Side-chain changes in a minibinder for a Caulobacter protein

The target is an invasion associated locus B family protein from an unclassified Caulobacter.

Target sequence: MIALAVLLALAAQSAPAGGWTWSLYDNPSQVALALEVPDTDQLEAVFQCAPRSGQVKLTLYKLTGEGGTAELSSETATTTAPLADRKDLLVVTLPVGDPVFLSLVRSGKLSVKSAAGTAAVTPPTDKLQHLARRCGS

Starting binder sequence: MDIDLRIRINGKEWVDVDSDDFDSSTEKILFQIMKELNGNLDLIDGKEVDVDIEEDEKYRYYKFNVDGKTRFLKAKKLKQ

Here is the predicted structure of the unmutated complex.
Amino acid sequence: MIALAVLLALAAQSAPAGGWTWSLYDNPSQVALALEVPDTDQLEAVFQCAPRSGQVKLTLYKLTGEGGTAELSSETATTTAPLADRKDLLVVTLPVGDPVFLSLVRSGKLSVKSAAGTAAVTPPTDKLQHLARRCGS
Amino acid sequence: MDIDLRIRINGKEWVDVDSDDFDSSTEKILFQIMKELNGNLDLIDGKEVDVDIEEDEKYRYYKFNVDGKTRFLKAKKLKQ
Repeated sequence: MIALAVLLALAAQSAPAGGWTWSLYDNPSQVALALEVPDTDQLEAVFQCAPRSGQVKLTLYKLTGEGGTAELSSETATTTAPLADRKDLLVVTLPVGDPVFLSLVRSGKLSVKSAAGTAAVTPPTDKLQHLARRCGS
Repeated sequence: MDIDLRIRINGKEWVDVDSDDFDSSTEKILFQIMKELNGNLDLIDGKEVDVDIEEDEKYRYYKFNVDGKTRFLKAKKLKQ
């Protein structure tokens, strides 16, 4: 994003109307895979890590962190994880080697359940694999 | 985020990242800023980021100072 947003007259390439898109931001100090509406400030989910940290953080903006824990379920694994102490969003951190995360990377399917509700998270596996390699290497 | 940062929106109170007052709307604003900075945390780690936000019927405009430079970004608003 550049201050040259005036160049939006060059026909900003947005996803289909109302289209939520997973965008990969691969940078030296942070890698992020975000569910957003392109060219807008709408954001529903972010996977992010510091490269080589061995950990990945998932933030969900449509659930709250009330209840203190979340159940994360993928196709072949389930885990319970503590939530960060945040009031109006859900933040959970997993090691990249966690069976739930490994299953998510292969399948692209994750269910997150907290006291506030349940959300499905379905990132594209190619972009998530890229992020996972960066987080672990 | 694993950074030491304070952020202020439109002249309101300074908010520490990961404090109780760092809410989801503030985190979304920080995410937009990080996209403009290409994820370069070194530019903001240990700093204070002062953000002015204006909007019209179609767009939200962000102005902030980082690394001695004034930066701008513009995001399209979605209908409800």

All structures and binding outcomes here were predicted from models of the complex, and none was measured.

The R60Q mutant ranked lower than its parent sequence, the starting binder. Arg60, on the binder's third strand, had formed a salt bridge with target Asp41, whereas the shorter, neutral glutamine only grazed that residue. Binder Ala75 also lost contact with Asp41, and binder Asn38 lost its backbone hydrogen bond to target Asn27. The acidic target residue appeared to favor a positive partner here.

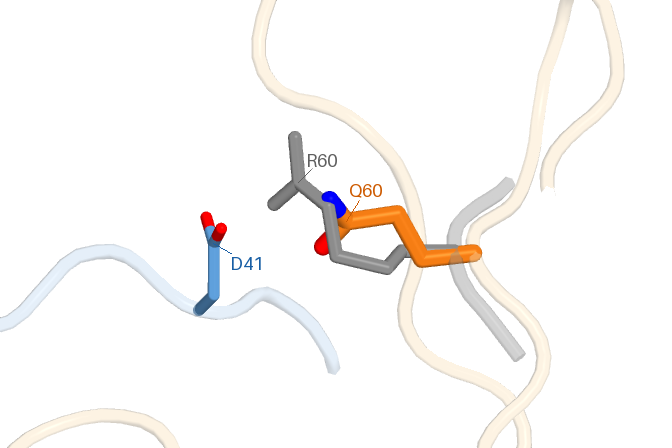
R60Q beside target Asp41, with the old side chain in gray, the new one in orange and target residues in blue. Here and below, any dashes link polar atoms that lie close in one sampled model; only those that persist from model to model count as bonds in the text.

D23E + F31L ranked far lower, and the mutant could not be placed reliably on the target. Binder Asp23 had sat in a loop near the like-charged target Asp88, a mismatch that glutamate would preserve. Phe31, on the binder's first helix, had rested against target Tyr25, Ala34, Leu43 and Val46. Leucine may have filled this hydrophobic patch poorly, although the two changes were not separated.

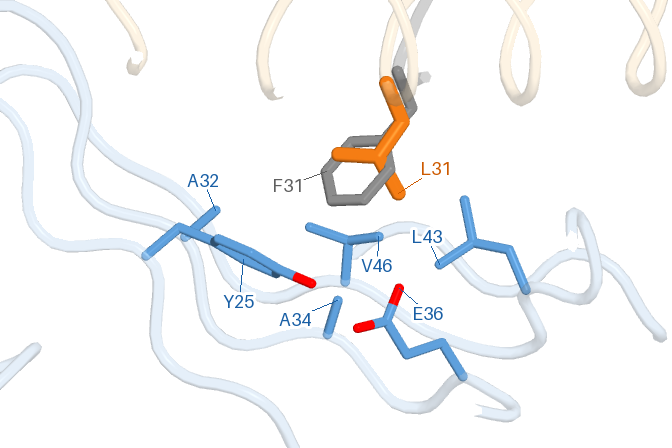
F31L, overlaid on the parent's pose, among target Tyr25, Ala34, Leu43 and Val46.

K28F + K35N was predicted to be severely damaging, leaving the binding position uncertain. Both lysines belonged to the binder's first helix. Lys28 had lain against target Leu43 and Tyr61, while Lys35 had touched target Tyr25 and formed a salt bridge with target Glu36. Asparagine lacks the reach and charge for that double role, but either change could have contributed.

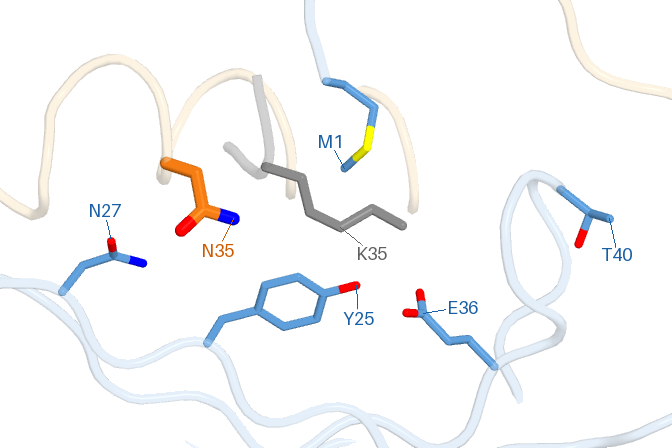
K35N, overlaid on the parent's pose, near target Tyr25, Asn27 and Glu36.

The predicted effect of G39T was negative. The backbone of Gly39, in the loop after the binder's first helix, had hydrogen bonded to target Ser29. Threonine kept no lasting contact, and the neighboring binder residues Asn38 and Leu41 lost their backbone hydrogen bonds too. Glycine allows backbone angles that a branched residue resists, so the loop may have changed shape.

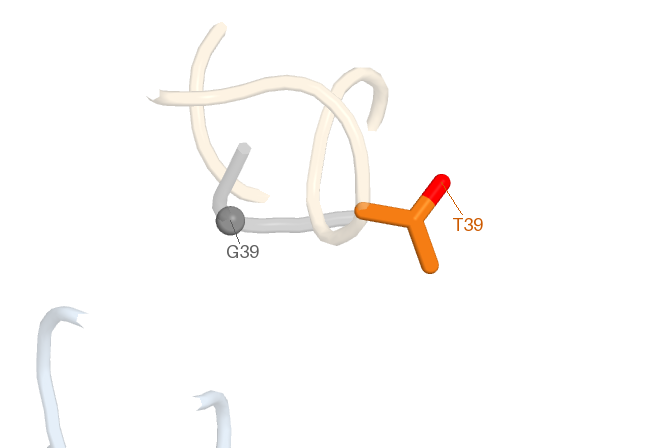
G39T, with the old binder overlaid on the new pose and no target residue near enough to be drawn.

E36A was inferior by the score. Neither glutamate nor alanine at this position in the binder's first helix made a persistent contact with the target. Elsewhere, binder Leu41 no longer nestled against target Ser29, and binder Ala75 parted from target Asp41. The effect seemed indirect, and the contacts did not reveal its cause.

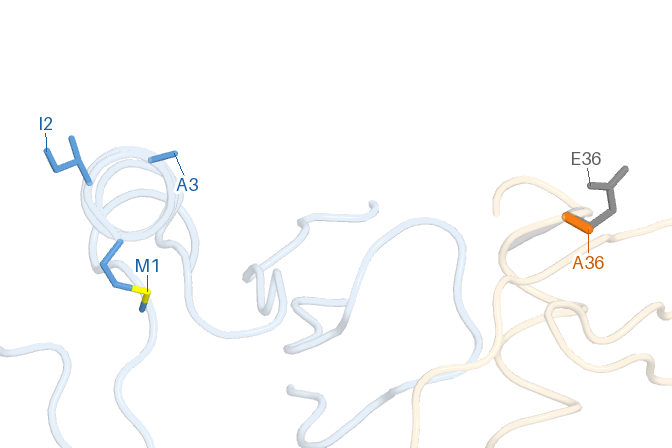
E36A with target Met1, Ile2 and Ala3.

K28L was expected to be a weaker binder than the parent sequence. Leucine met target Leu43 and Tyr61 just as lysine had, and binder Arg60 gained contact with target Asp41. However, binder Leu41 lost its backbone hydrogen bond to target Ser29, and binder Lys76 drew away from target Thr40. A greasier side chain beside hydrophobic neighbors was not enough to improve the design.

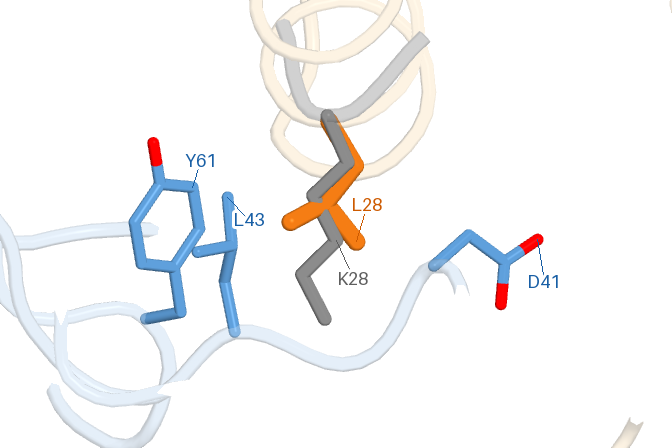
K28L beside target Asp41, Leu43 and Tyr61.

E36W + N40W ranked much lower and yielded no dependable model of the complex. In the parent sequence, binder Glu36 had no regular target partner, and the loop residue Asn40 only brushed target Ser29. With so little direct contact to lose, the two large rings may instead have crowded the end of the helix and the following loop.

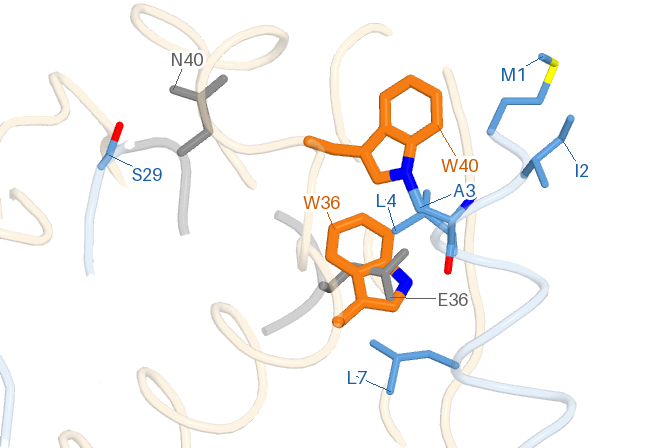
E36W + N40W with target Met1, Ile2, Ala3, Leu4, Leu7 and Ser29.

The predicted effect of K28E was strongly negative, and the binder's placement became unclear. Lysine had laid its long side chain against target Leu43 and Tyr61. Glutamate would bring a negative charge to these residues and near target Asp41, which plausibly explains why it fared worse than neutral leucine.

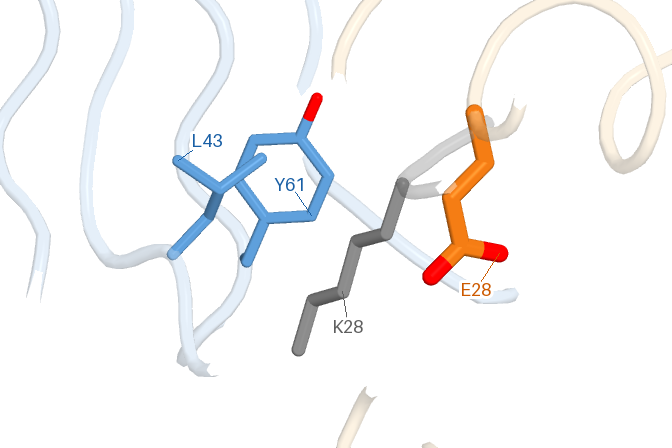
K28E beside target Leu43 and Tyr61.

K35H + E36M was far inferior by the score, with no trustworthy bound arrangement. Histidine is shorter than lysine and mostly uncharged, so it was a poor candidate to maintain the salt bridge from binder position 35 to target Glu36. Methionine replaced the binder's own Glu36, which had no contact to lose but had already proved sensitive to change. Their separate effects remained unknown.

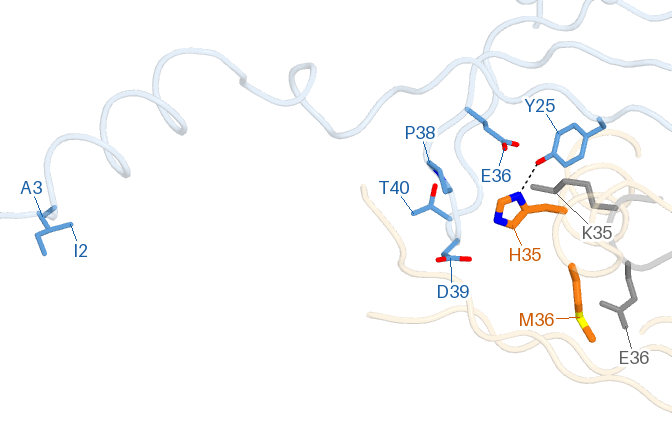
K35H + E36M with target Ile2, Ala3, Tyr25, Glu36 and Thr40.

K35A was predicted to be highly damaging, and the model could not settle on a binding position. This mutant isolated binder Lys35. A methyl group can replace neither the hydrocarbon stretch that lay against target Tyr25 nor the amine that paired with target Glu36, and losing these probably also contributed to the results of the earlier double mutants at this site.

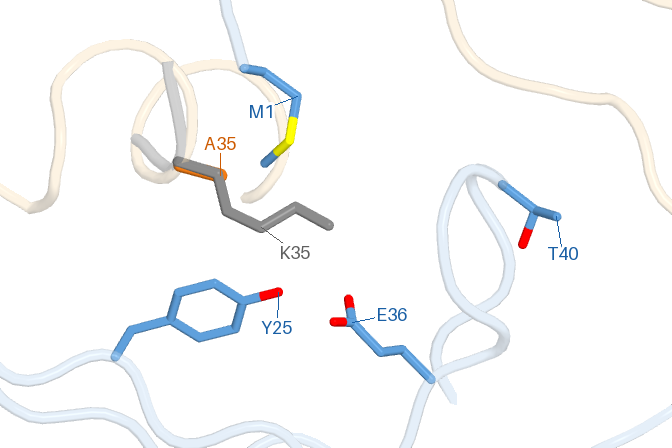
K35A, overlaid on the parent's pose, near target Tyr25, Glu36 and Thr40.

F31V + G39A ranked far below the parent sequence and gave no credible docked structure. Valine would cover much less of target Tyr25, Ala34, Leu43 and Val46 than binder Phe31 had, while alanine would restrict the binder loop that reached target Ser29. Both were reasonable suspects, and this mutant could not distinguish them.

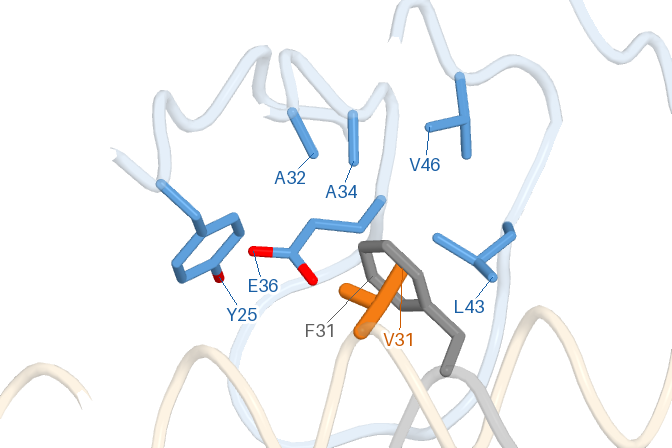
F31V among target Tyr25, Ala34, Leu43 and Val46.

K74Q was predicted to be tolerated, ranking about level with the parent sequence, and was not carried forward. Neither side chain at this position on the binder's fourth strand engaged the target consistently, so the charge apparently mattered little.

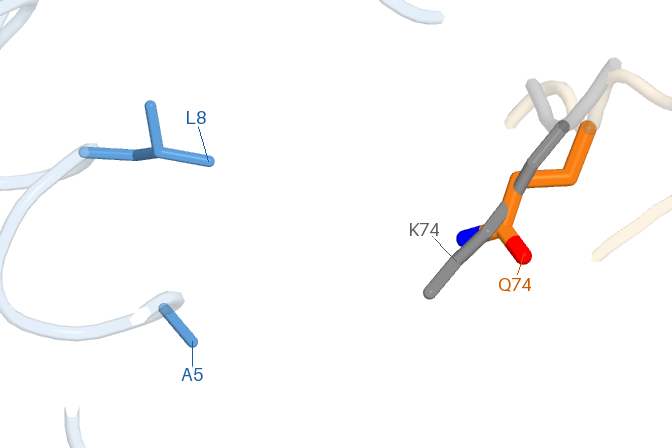
K74Q with target Ala5 and Leu8.

K35Y was expected to be a much weaker binder, and its position on the target was unresolved. An aromatic ring might in principle stack with target Tyr25, but it could not supply a positive charge to target Glu36. Together with the alanine result, this suggested that bulk alone could not stand in for binder Lys35.

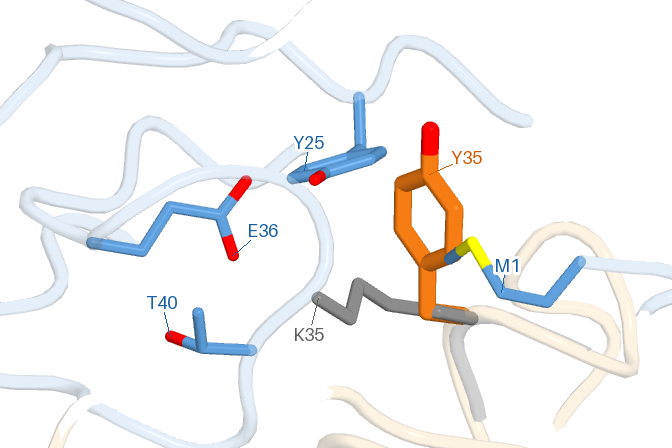
K35Y, overlaid on the parent's pose, near target Tyr25, Glu36 and Thr40.

Y59Q ranked far higher and became the new parent sequence. Position 59 lay on the binder's third strand, next to Arg60, and neither tyrosine nor glutamine held a stable contact with the target. Binder Lys76 shifted from resting on target Thr40 to resting on target Asp39. So small a rearrangement did not explain so large a gain, which may have come from an effect within the binder itself.

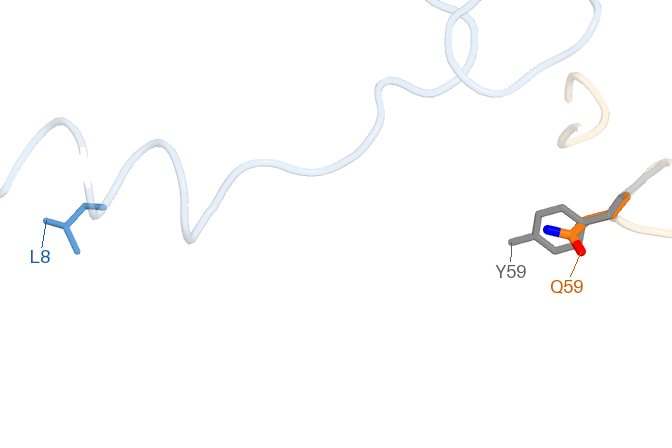
Y59Q with target Leu8.

F22G + E27R, made on the Y59Q background, was inferior by the score. Glycine kept the binder loop's backbone hydrogen bond to target Arg86 but gave up the ring's contact with it. On the first helix, Glu27 had formed a salt bridge with Arg86 and a hydrogen bond with target Tyr61. Arginine lost both and, although it lay against target Tyr61 and Leu89, brought positive charge close to target Lys57 and Arg86. Repulsion and the missing ring may each have outweighed new contacts from binder Ser19 and Ser24.

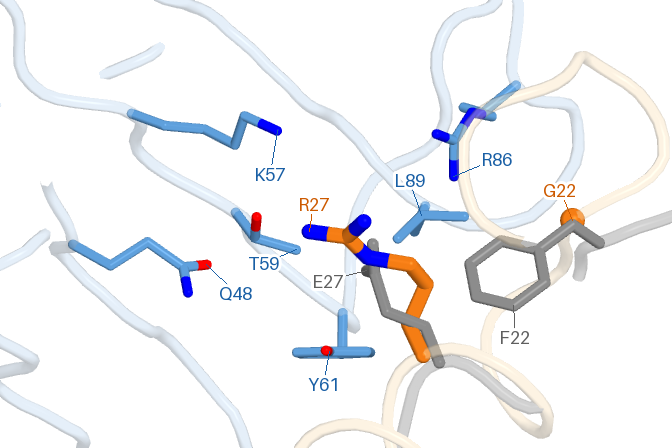
F22G + E27R with target Lys57, Tyr61, Arg86 and Leu89.

D20K + K28T was predicted to be advantageous and, with Y59Q retained, became the parent sequence. Binder Asp20 had faced the like-charged target Asp85, whereas lysine settled against Asp85 and Lys87 in that target loop. Nearby, binder Asp18 and Asp21 gained salt bridges with target Arg86 and Lys87, respectively. Thr28 left target Leu43 and Tyr61 for Asp41, binder Met1 reached target Gln48, and binder Glu27 lost its hydrogen bond to Tyr61. Relief of repulsion at position 20 was a plausible contributor, but neither change was tested alone.

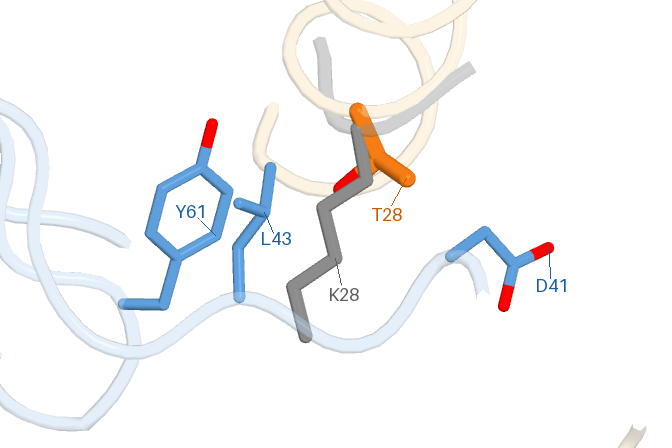
K28T beside target Asp41, Leu43 and Tyr61.

D23R + Q32E ranked lower than this new parent sequence. Arginine removed the like-charge pairing of binder Asp23 with target Asp88 and touched both Asp88 and Lys87, but it created a similar conflict with Lys87. On the first helix, Gln32 had leaned on target Asp41, and glutamate only skimmed it, perhaps because both were acidic. Some contacts appeared elsewhere, while those of binder Met1 with target Gln48, Ser24 with target Leu89 and Ala75 with target Thr40 disappeared.

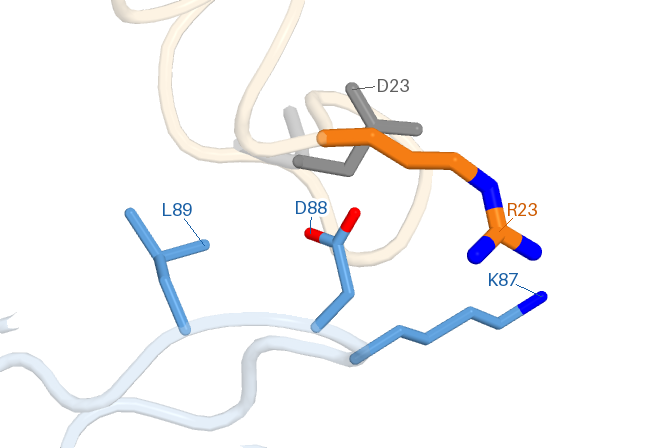
D23R beside target Lys87, Asp88 and Leu89.

The predicted effect of K20R was neutral, so lysine was retained. Arginine kept the contacts with target Asp85 and Lys87, adding a salt bridge to the former and a hydrogen bond between backbones with the latter, while binder Met1 lost touch with target Gln48. Either basic residue seemed to suit the position, and the extra bonds brought no clear benefit.

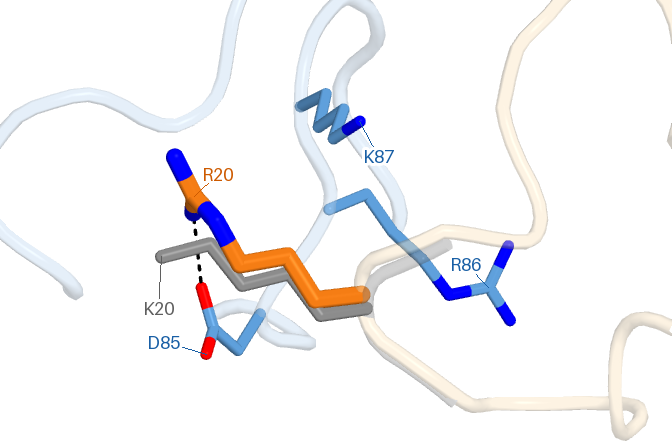
K20R beside target Asp85, Arg86 and Lys87.

E27M + Q32V ranked about the same as the parent sequence and was not adopted. Methionine stayed against target Leu89 but gave up target Tyr61 and the salt bridge to target Arg86, and valine made only glancing contact with target Asp41. Binder Asp18 also lost its salt bridge to Arg86, while binder Val17 and Ser19 gained backbone hydrogen bonds to it. These may have compensated, and the Glu27 salt bridge appeared dispensable in this setting.

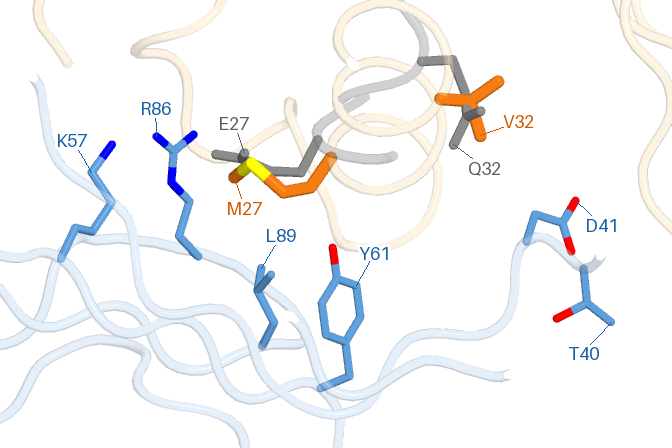
E27M + Q32V with target Asp41, Tyr61, Arg86 and Leu89.

The best design overall carried D20K + K28T + Y59Q. It ranked far higher than the starting binder, and its interface was modeled with confidence.

Final binder sequence: MDIDLRIRINGKEWVDVDSKDFDSSTETILFQIMKELNGNLDLIDGKEVDVDIEEDEKQRYYKFNVDGKTRFLKAKKLKQ

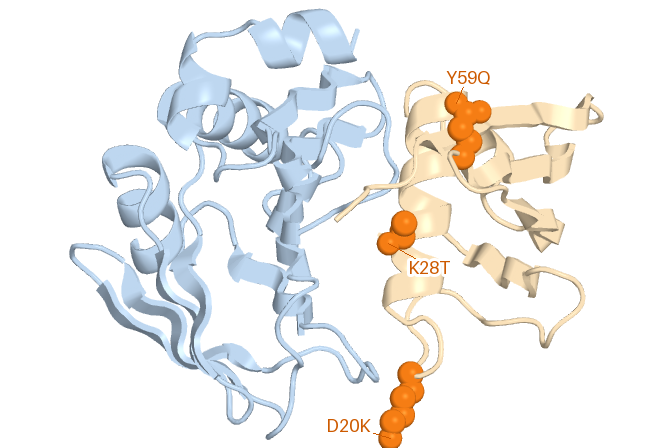
The final complex, with the target in pale blue, the binder in pale orange and the side chains that differ from the start as orange spheres.

The predictions favored an interface centered on the binder's first helix. The clearest requirement was Lys35, long and positive, lying against target Tyr25 and pairing with target Glu36. Every replacement there fared much worse. A large aromatic residue at binder position 31 appeared to suit the patch of target Tyr25, Ala34, Leu43 and Val46, although smaller residues were only tried alongside other changes. Binder Arg60 was preferred over glutamine opposite target Asp41, and Gly39 over threonine in the loop contacting target Ser29.

The target loop from Asp85 to Asp88 carried both charges, and the favored design answered it with a basic residue at binder position 20 and acidic ones at 18 and 21. Small, neutral threonine at position 28 worked in combination with Lys20, and glutamine at 59 was strongly favored for reasons the contacts left open. The predictions argued against glutamate or leucine at binder position 28 and against replacing binder Glu36. More tentatively, since the evidence came from double mutants, they discouraged arginine at 23 or 27, near basic target residues, and an acid at 32, beside target Asp41.